The target was an orphan protein from Pseudoalteromonas tunicata, or possibly one domain of it. The site lay across helical surface and neighbouring loops, including the end of the chain, and mixed acidic side chains with hydrophobic ones.

Target sequence: MKTISIIILFGLLSGCSDPVVPQETVVKQVQETQLTQYKTATSALVEQIKANHNTQEIELQAQQLVNLSKGIIDDFLVVYPQCEAYLSALKQAADTIPTLPLADIESGYHADGRLPAFSDPNCYHAKDLLVHPATVQAIAKLGFNEPHLREQAQNELIEVLAHFSQVEMAIKKHSL

Starting nanobody: EVQLVESGGGLVQAGGSLRLSCVASGITISNNSLAWYRQPPGNERDWVATIGRSVTNYADSVKGRFTVSRDNAKNTLYLQMNSLEPEDTATYYCWDRNNNIWGQGTLVTVSS

The predicted pose of the binder on its target:
């Protein structure tokens, strides 16, 4: 007659009762995560530039901000469809801008020389979410050997935080 | 083969409700900006509603009566239309802004 082996399993009932996350909360978390990621990454990148971090790492962080800005701009365009021609042309240029000489970025995208006209000043806030980190990406490709380039990169990111606040307000007013 | 296919149109009395569906195939719509447009008989196509990742926006004429939504698991865009009026009579189209793709439309007729 075969012996019955008793298998005793203990510790399977370490149940954490996770709260049920409502559908509206999940959608708001996705939105705040993207907006929160942009704001947090911008502030962190300012500190990395001040601390003389590796320029390749700074360029990758600036590229991340450019990519986040595209998703934020897509939602901004739901709120401000009159900005479509302006911001869509900008998004198409996102990978090109960091490869340009700084003077060409200034004349073409800070001063809008390569962008369609717009009549709503709110469009400008959303544009700066992309152009400023793309400019930092271009500066990082040159390197931070000169103090004025490091200062310029810091100023680009500090300035964008005011524009971010305007875009964040517009998006949150139309939250799902 | 990329397609958007609308369904759920039909004849309804004023004050009634309909839910339109727009099923996407060949693309994933989960992060896209999607819109509903409508074309009344003999008129130009008018914007109705848009849904983005985390936002919605509506034409003034439909606010409070229509709700746009998305089911990512079914790759489907919806338009819930309540308190329908004869002026809502139109062919309804869905549009994926990110890919610039239109559906073929579904007819909604609202009778008095």
């Amino acid at each position: 007659m075969k012996t019955i082996s008793i298998i005793i399993l203990f510790g399977l009932l370490s149940g954490c009762s996770d709260p049920v996350v409502p559908q509206e909360t999940v959608v708001k978390q996705v939105q705040e995560t993207q907006l929160t990621q942009y704001k947090t990454a911008t502030s962190a990148l300012v500190e990395q530039i001040k601390a003389n971090h590796n320029t390749q790492e700074i360029e990758l962080q600036a590229q991340q901000l450019v990519n986040l800005s595209k998703g934020i701009i897509d939602d901004f365009l739901v709120v401000y469809p009159q900005c479509e021609a302006y911001l869509s042309a900008l998004k198409q240029a996102a990978d090109t801008i960091p490869t340009l000489p700084l003077a060409d970025i200034e004349s073409g995208y800070h001063a809008d020389g390569r962008l369609p006209a717009f009549s709503d000043p709110n469009c400008y806030h959303a544009k700066d979410l992309l152009v400023h980190p793309a400019t930092v990406q271009a500066i990082a490709k040159l390197g931070f050997n000169e103090p004025h380039l490091r200062e310029q990169a810091q100023n680009e990111l500090i300035e964008v935080l005011a524009h971010f606040s305007q875009v964040e307000m517009a998006i949150k007013k139309h939250s799902l | 083969e990329v397609q958007l296919v609308e369904s759920g149109g039909g004849l309804v009395q004023a004050g009634g409700s309909l839910r339109l569906s727009c099923v996407a195939s060949g693309i994933t719509i989960s992060n896209n900006s999607l819109a509903w447009y409508r074309q009344p008989p003999g008129n130009e196509r008018d914007w109705v509603a848009t849904i983005g990742r985390s936002v919605t926006n509506y034409a003034d004429s439909v606010k409070g009566r229509f709700t746009v939504s998305r089911d990512n698991a079914k790759n489907t865009l919806y338009l819930q239309m309540n308190s329908l009026e004869p002026e809502d009579t139109a062919t309804y189209y869905c549009w994926d802004r990110n890919n610039n793709i239109w559906g073929q439309g579904t007819l909604v007729t609202v009778s008095s």

Numbering ran sequentially along each chain, with no antibody scheme, and all edits were to the nanobody. Binding was never measured; every structure and outcome here came from a predictive model.

## Candidate 1: CDR1 and CDR2

We began with p.Ser33Tyr + p.Gly52Asp + p.Arg53Trp. In CDR1, Ser33 grazed the target's Asp74 and Val78. In CDR2, Gly52 brushed target Asp75 and Val78, and Arg53's backbone hydrogen-bonded to that aspartate. The calculation strongly disfavored the set and could not place the nanobody reliably. Bulk and added acid may have suited this surface poorly, but no single edit could be blamed.

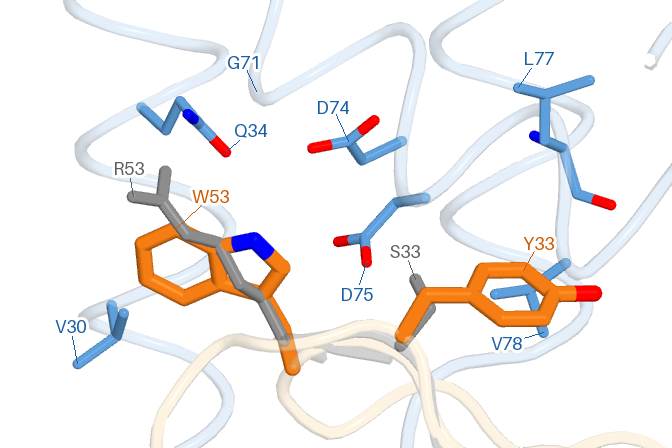
The edits p.Arg53Trp + p.Ser33Tyr are overlaid on the earlier pose near target Asp74, Asp75 and Val78, with old side chains gray, new ones orange and target residues blue. Each close-up shows one of several predicted models, with close polar atoms joined by dashes; a bond that most other predictions lack is treated as absent in the text.

## Candidate 2: position 57

Next came p.Asn57Tyr. This CDR2 asparagine rested against the target's Val78 and hydrogen-bonded to its backbone. Tyrosine was predicted to weaken binding greatly, with no dependable pose. Its ring probably could not reproduce the compact amide's bond.

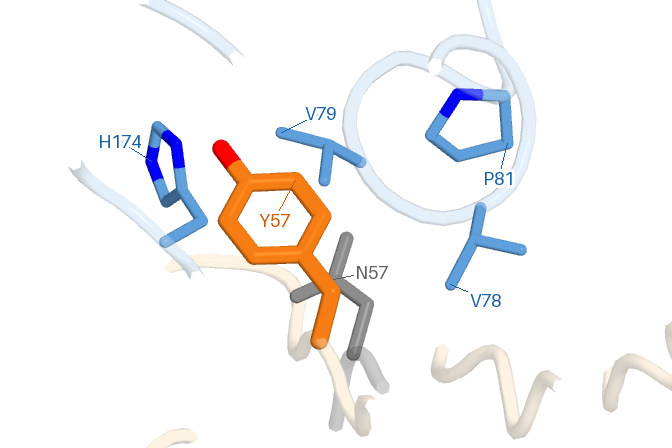
The edit p.Asn57Tyr is shown with target Val78, Val79 and His174.

## Candidate 3: position 97

In CDR3, p.Arg97Tyr replaced an arginine that lay against target Leu77 and formed a salt bridge with target Glu84. This was heavily disfavored, and the computed placement became uncertain. Losing the charge pair was the likely cost.

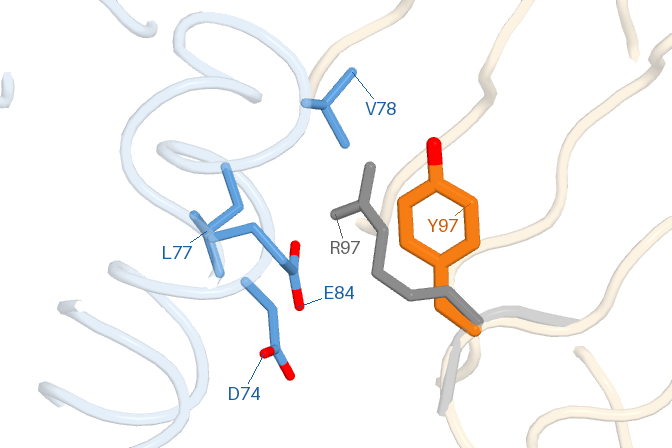
The edit p.Arg97Tyr is overlaid on the earlier pose beside target Leu77 and Glu84.

## Candidate 4: position 53

With p.Arg53Asp, we reversed the charge of a residue whose backbone bonded to the target's Asp75. The edit was predicted to weaken binding. The backbone bond survived, but the new carboxylate sat close to that of Asp75, suggesting repulsion. The nanobody's Ser54 also lost touch with target Gln31.

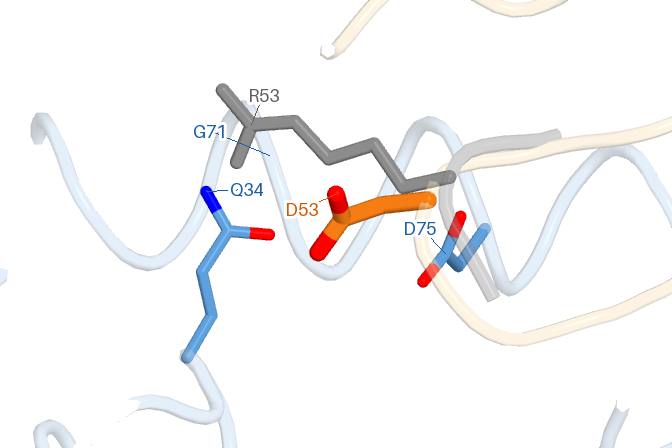
The edit p.Arg53Asp appears with target Gln34, Gly71 and Asp75.

## Candidate 5: position 57

The edit p.Asn57Ile put a branched hydrocarbon in place of the amide bonded to the backbone of target Val78. The calculation disfavored it. The pose shifted, and isoleucine only skimmed target Val78 and His174. As with tyrosine, hydrophobic surface seemed a poor substitute for the hydrogen bond.

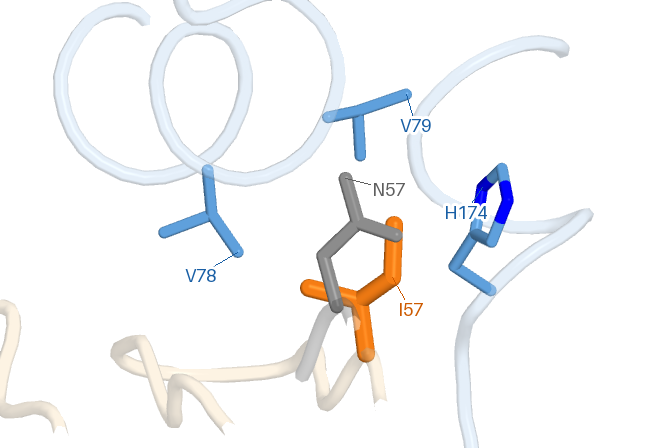
The edit p.Asn57Ile is drawn with target Val78, Val79 and His174.

## Candidate 6: along CDR2

Here we combined p.Thr50Asp + p.Arg53Gln + p.Thr56Ala. Thr50 touched target Val78, and Arg53 bonded to target Asp75. Thr56 paired backbone to backbone with target His174 and leaned on target Leu176.

Together they were predicted to weaken binding sharply. Gln53 and the CDR1 backbone gained hydrogen bonds to the target's Asp74. However, the nanobody's Ser54 and Asn57 lost their bonds to the backbone of target Leu176 and Val78, and its Val55 left target Ile171. The new bonds apparently did not compensate.

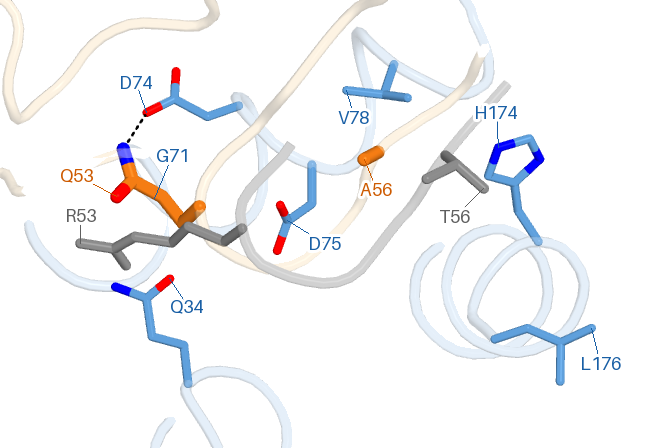
The edits p.Arg53Gln + p.Thr56Ala are shown with target Asp74, Asp75, His174 and Leu176.

## Candidate 7: position 54

Then came p.Ser54Tyr, also in CDR2. Serine touched the target's Gln31, bonded to its Asp75 through both side chain and backbone, and paired with the backbone of its Leu176. Tyrosine was disfavored by the calculation. It kept the backbone bonds and reached target Val30, but gave up the side-chain bond to Asp75, which the extra packing probably failed to repay.

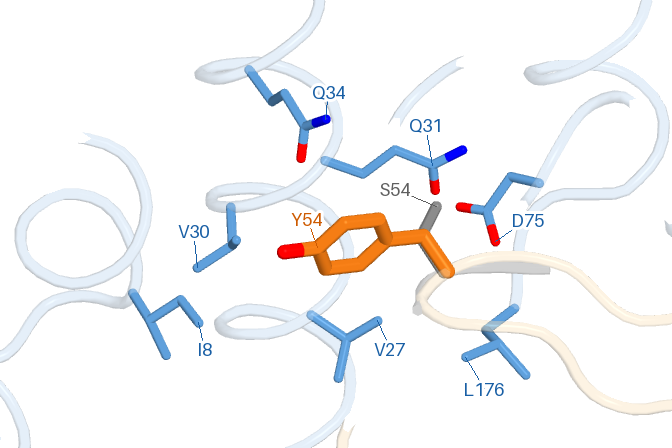
The edit p.Ser54Tyr appears with target Val30, Gln31, Asp75 and Leu176.

## Candidate 8: position 54

With p.Ser54Leu, the same serine, bonded to target Asp75 and Leu176, became purely hydrophobic. Binding was predicted to weaken severely, and no trustworthy complex emerged. The position seemed to need a side chain that could make a hydrogen bond there, something leucine could not offer.

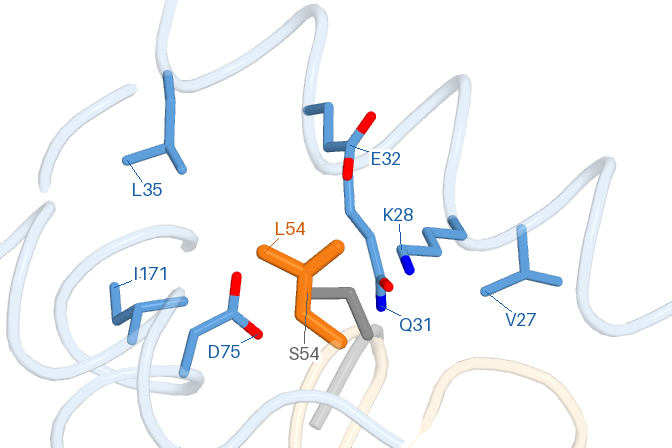
The edit p.Ser54Leu is drawn with target Gln31, Leu35 and Asp75.

## Candidate 9: position 51

The edit p.Ile51Gly removed a CDR2 side chain that nestled against the target's Leu176. The calculation disfavored this strongly and left the pose unresolved. Glycine would have erased that hydrophobic contact and may also have loosened the base of the loop.

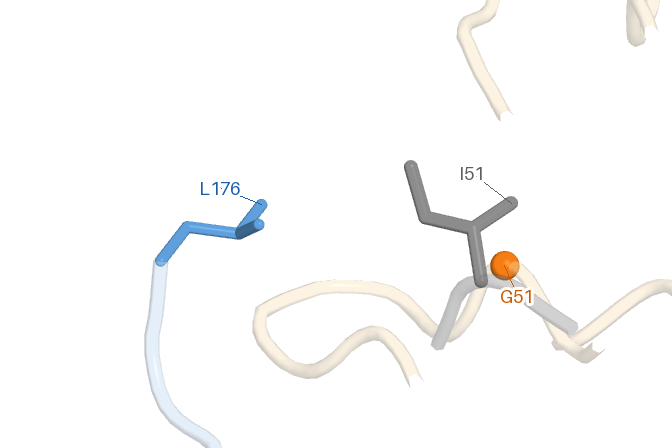
The edit p.Ile51Gly is shown beside target Leu176.

## Candidate 10: position 97

We next tried p.Arg97Glu, at the arginine that touched target Leu77 and paired with target Glu84. A large weakening of binding was predicted, without a credible pose. An acid would now have faced an acid. Together with the tyrosine result, this suggested that the positive charge mattered.

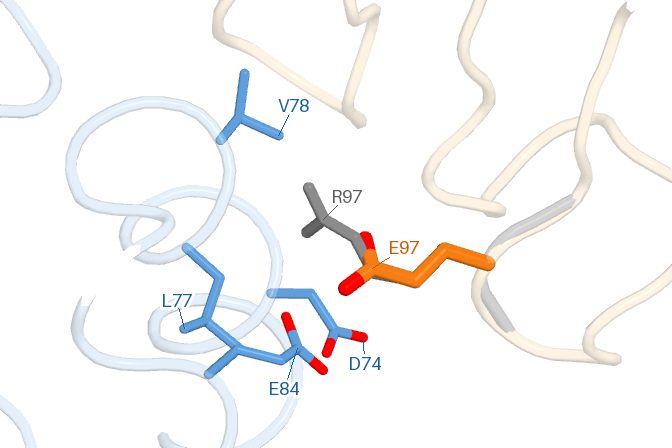
The edit p.Arg97Glu is overlaid on the earlier pose near target Asp74, Leu77 and Glu84.

## Candidate 11: across the three loops

This candidate carried p.Ser33His + p.Val55Ile + p.Asn98His. Ser33 and, in CDR3, Asn98 both grazed target Asp74. Val55, in CDR2, sat among target Asp75, Val78, Ile171 and His174. The combination was heavily disfavored and could not be positioned with confidence. Every side chain grew, so crowding was plausible, though its source was unclear.

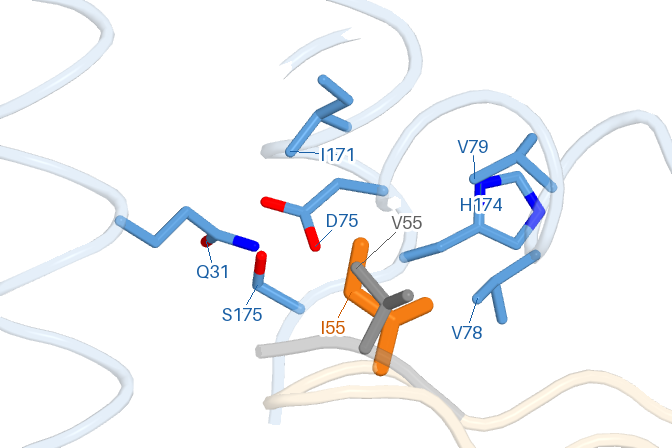
The edit p.Val55Ile appears among target Asp75, Val78, Ile171 and His174.

## Candidate 12: across the three loops

Now consider p.Ser33Thr + p.Thr56Ser + p.Asn98Ser. Ser33 and Asn98 lightly touched target Asp74, while Thr56 paired with the backbone of target His174 and touched target Leu176.

These edits were predicted to strengthen binding, and all were carried forward in the best design so far. The nanobody's Thr33 still made only glancing contact, Ser56 kept the backbone pairing but left Leu176, and Ser98 had no lasting partner. Its Ser54 also lost target Gln31. These changes did not explain the gain, and no edit could be credited alone.

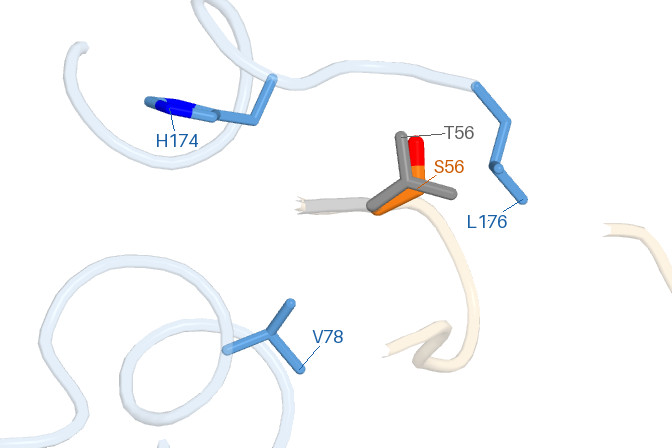
The edit p.Thr56Ser is drawn with target Val78, His174 and Leu176.

## Candidate 13: position 53

On that background came p.Arg53Glu. Arg53 here touched the target's Gln34, bonded to the backbone of its Gly71 and formed a salt bridge with its Asp74, besides the backbone bond to its Asp75. The calculation disfavored glutamate. It bonded to Gln34 and held Asp75, but lost Gly71 and the salt bridge. Like aspartate earlier, it probably brought the wrong charge to this acidic patch.

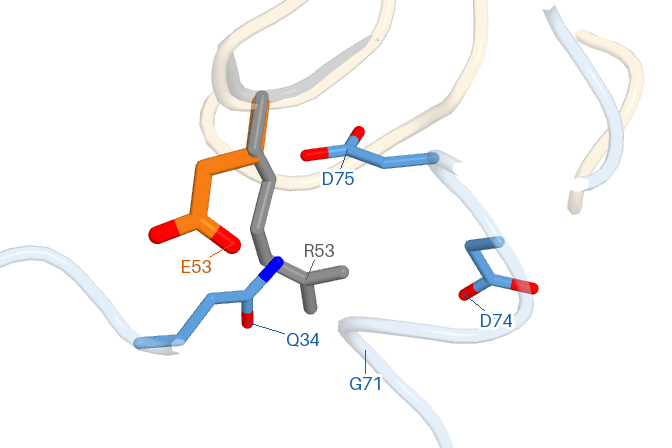
The edit p.Arg53Glu is shown with target Gln34, Gly71, Asp74 and Asp75.

## Candidate 14: positions 52 to 54

The set p.Gly52Trp + p.Arg53Ser + p.Ser54Gly rewrote consecutive residues. Gly52 skimmed target Asp75, Val78 and Leu176, Arg53 bridged to target Asp74, and Ser54 bonded to target Asp75 and Leu176. Binding was predicted to weaken drastically. The nanobody took a different pose, with Trp52 against target Asn155 and the other edited residues lacking steady partners. Added bulk and lost polar groups could both have contributed.

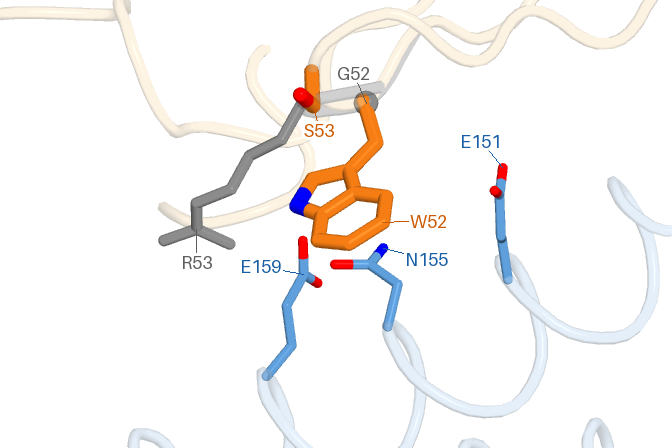
For p.Gly52Trp + p.Arg53Ser, the old binder is overlaid on the new pose near target Glu151, Asn155 and Glu159.

## Candidate 15: along CDR2

We then tried p.Ile51Leu + p.Ser54Tyr + p.Ser56Tyr. Ile51 touched target Leu176, Ser54 bonded to target Asp75 and Leu176, and Ser56 paired with target His174.

The calculation disfavored this by a wide margin. Leu51 kept its contact, Tyr54 spread over target Val27, Val30 and Gln31, and Tyr56 covered the target's last residues. Yet nanobody positions 53 and 54 lost their bonds to Asp75, and its Val55 left target Ile171. Broader contact seemed to come at the expense of the loop's seating.

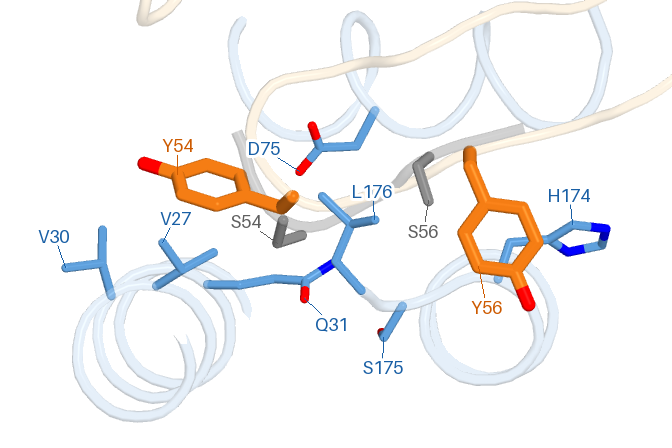
The edits p.Ser54Tyr + p.Ser56Tyr appear with target Val30, Asp75, His174 and Leu176.

## Candidate 16: CDR2 and CDR3

Next was p.Gly52Ser + p.Val55Tyr + p.Arg97Ser. Gly52 brushed target Asp75, Val55 sat between target Val78 and Ile171, and Arg97 paired with target Glu84. Predicted binding weakened greatly, and the model settled on no reliable arrangement. Crowding in CDR2 and loss of the salt bridge were both possible causes.

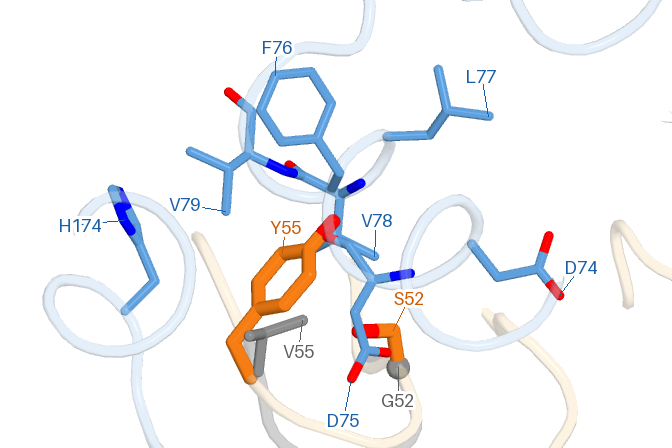
The edits p.Val55Tyr + p.Gly52Ser are overlaid on the earlier pose near target Asp75, Val78 and His174.

## Candidate 17: position 55

The edit p.Val55Leu added just one carbon to the valine lodged among target Asp75, Val78, Ile171 and His174. It was strongly disfavored by the calculation. The pose shifted, and leucine traded Ile171 for target Ser175. The nanobody's Ile51 left target Leu176, and its Arg53 and Ser54 lost their backbone bonds to Asp75, although Arg53 gained a salt bridge there. The pocket appeared sized for valine, consistent with the sets containing isoleucine and tyrosine.

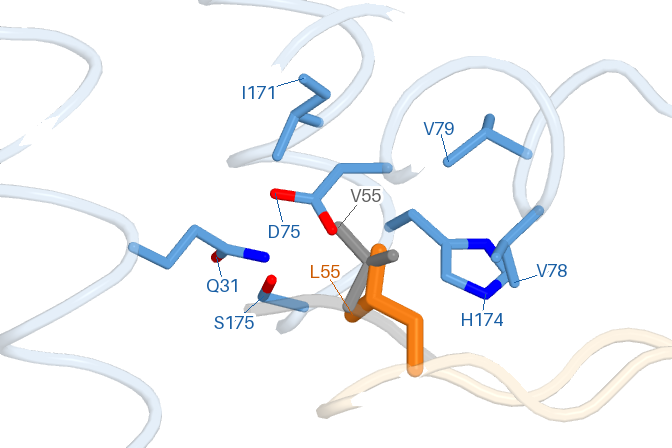
The edit p.Val55Leu is drawn with target Asp75, Val78, Ile171 and Ser175.

## Candidate 18: position 54

With p.Ser54Glu, an acid replaced the serine bonded to target Asp75 and Leu176. This was predicted to strengthen binding, and the edit was kept. Glutamate preserved the backbone bonds, lay against the target's Thr33 and Gln34, and hydrogen-bonded to both the side chain and backbone of Gln34. Those bonds, which neither tyrosine nor leucine was seen to make, probably outweighed losing serine's side-chain bond and placing a like charge near Asp75.

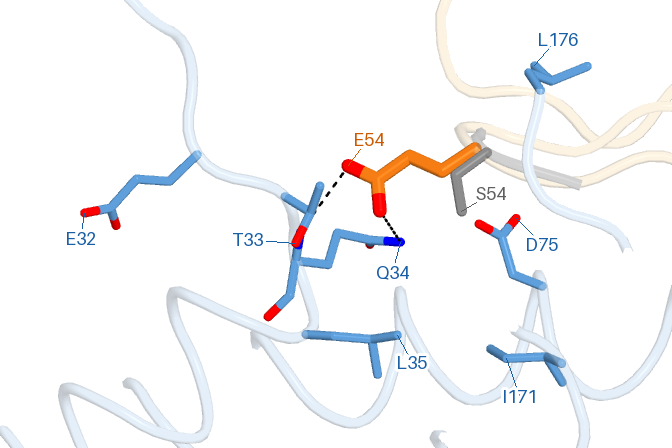
The edit p.Ser54Glu is shown with target Thr33, Gln34, Asp75 and Leu176.

## What the target wanted

The best design overall carried p.Ser33Thr + p.Ser54Glu + p.Thr56Ser + p.Asn98Ser. The calculation favored it far above the start and modelled its interface with confidence.

Final nanobody: EVQLVESGGGLVQAGGSLRLSCVASGITISNNTLAWYRQPPGNERDWVATIGREVSNYADSVKGRFTVSRDNAKNTLYLQMNSLEPEDTATYYCWDRSNNIWGQGTLVTVSS

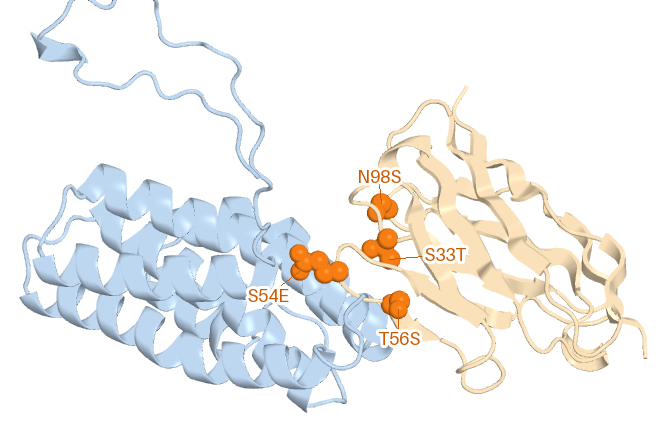
The whole final complex is shown with the target pale blue, the binder pale orange and side chains that differ from the start as orange spheres.

The predictions favored an interface carried by CDR2, with backbone bonds from nanobody positions 53, 54 and 56 to the target's Asp75, Leu176 and His174. Around those bonds, they favored hydrophobic Ile51 against target Leu176, compact Val55 beside target Val78, and the amide of Asn57 on that target valine's backbone. Position 54 did best with a polar side chain long enough to bond to target Gln34. Arginine was preferred at 53, near the target's aspartates, and at 97 in CDR3, opposite target Glu84. Small polar residues at 33, 56 and 98 were favored as a group.

The choices to avoid, on these predictions, were acids at 53 or 97, tyrosine at 97, glycine at 51, anything larger than valine at 55, and bulky hydrophobic or aromatic side chains at 54 or 57. Extra contact was disfavored wherever it came with the loss of CDR2's backbone bonds.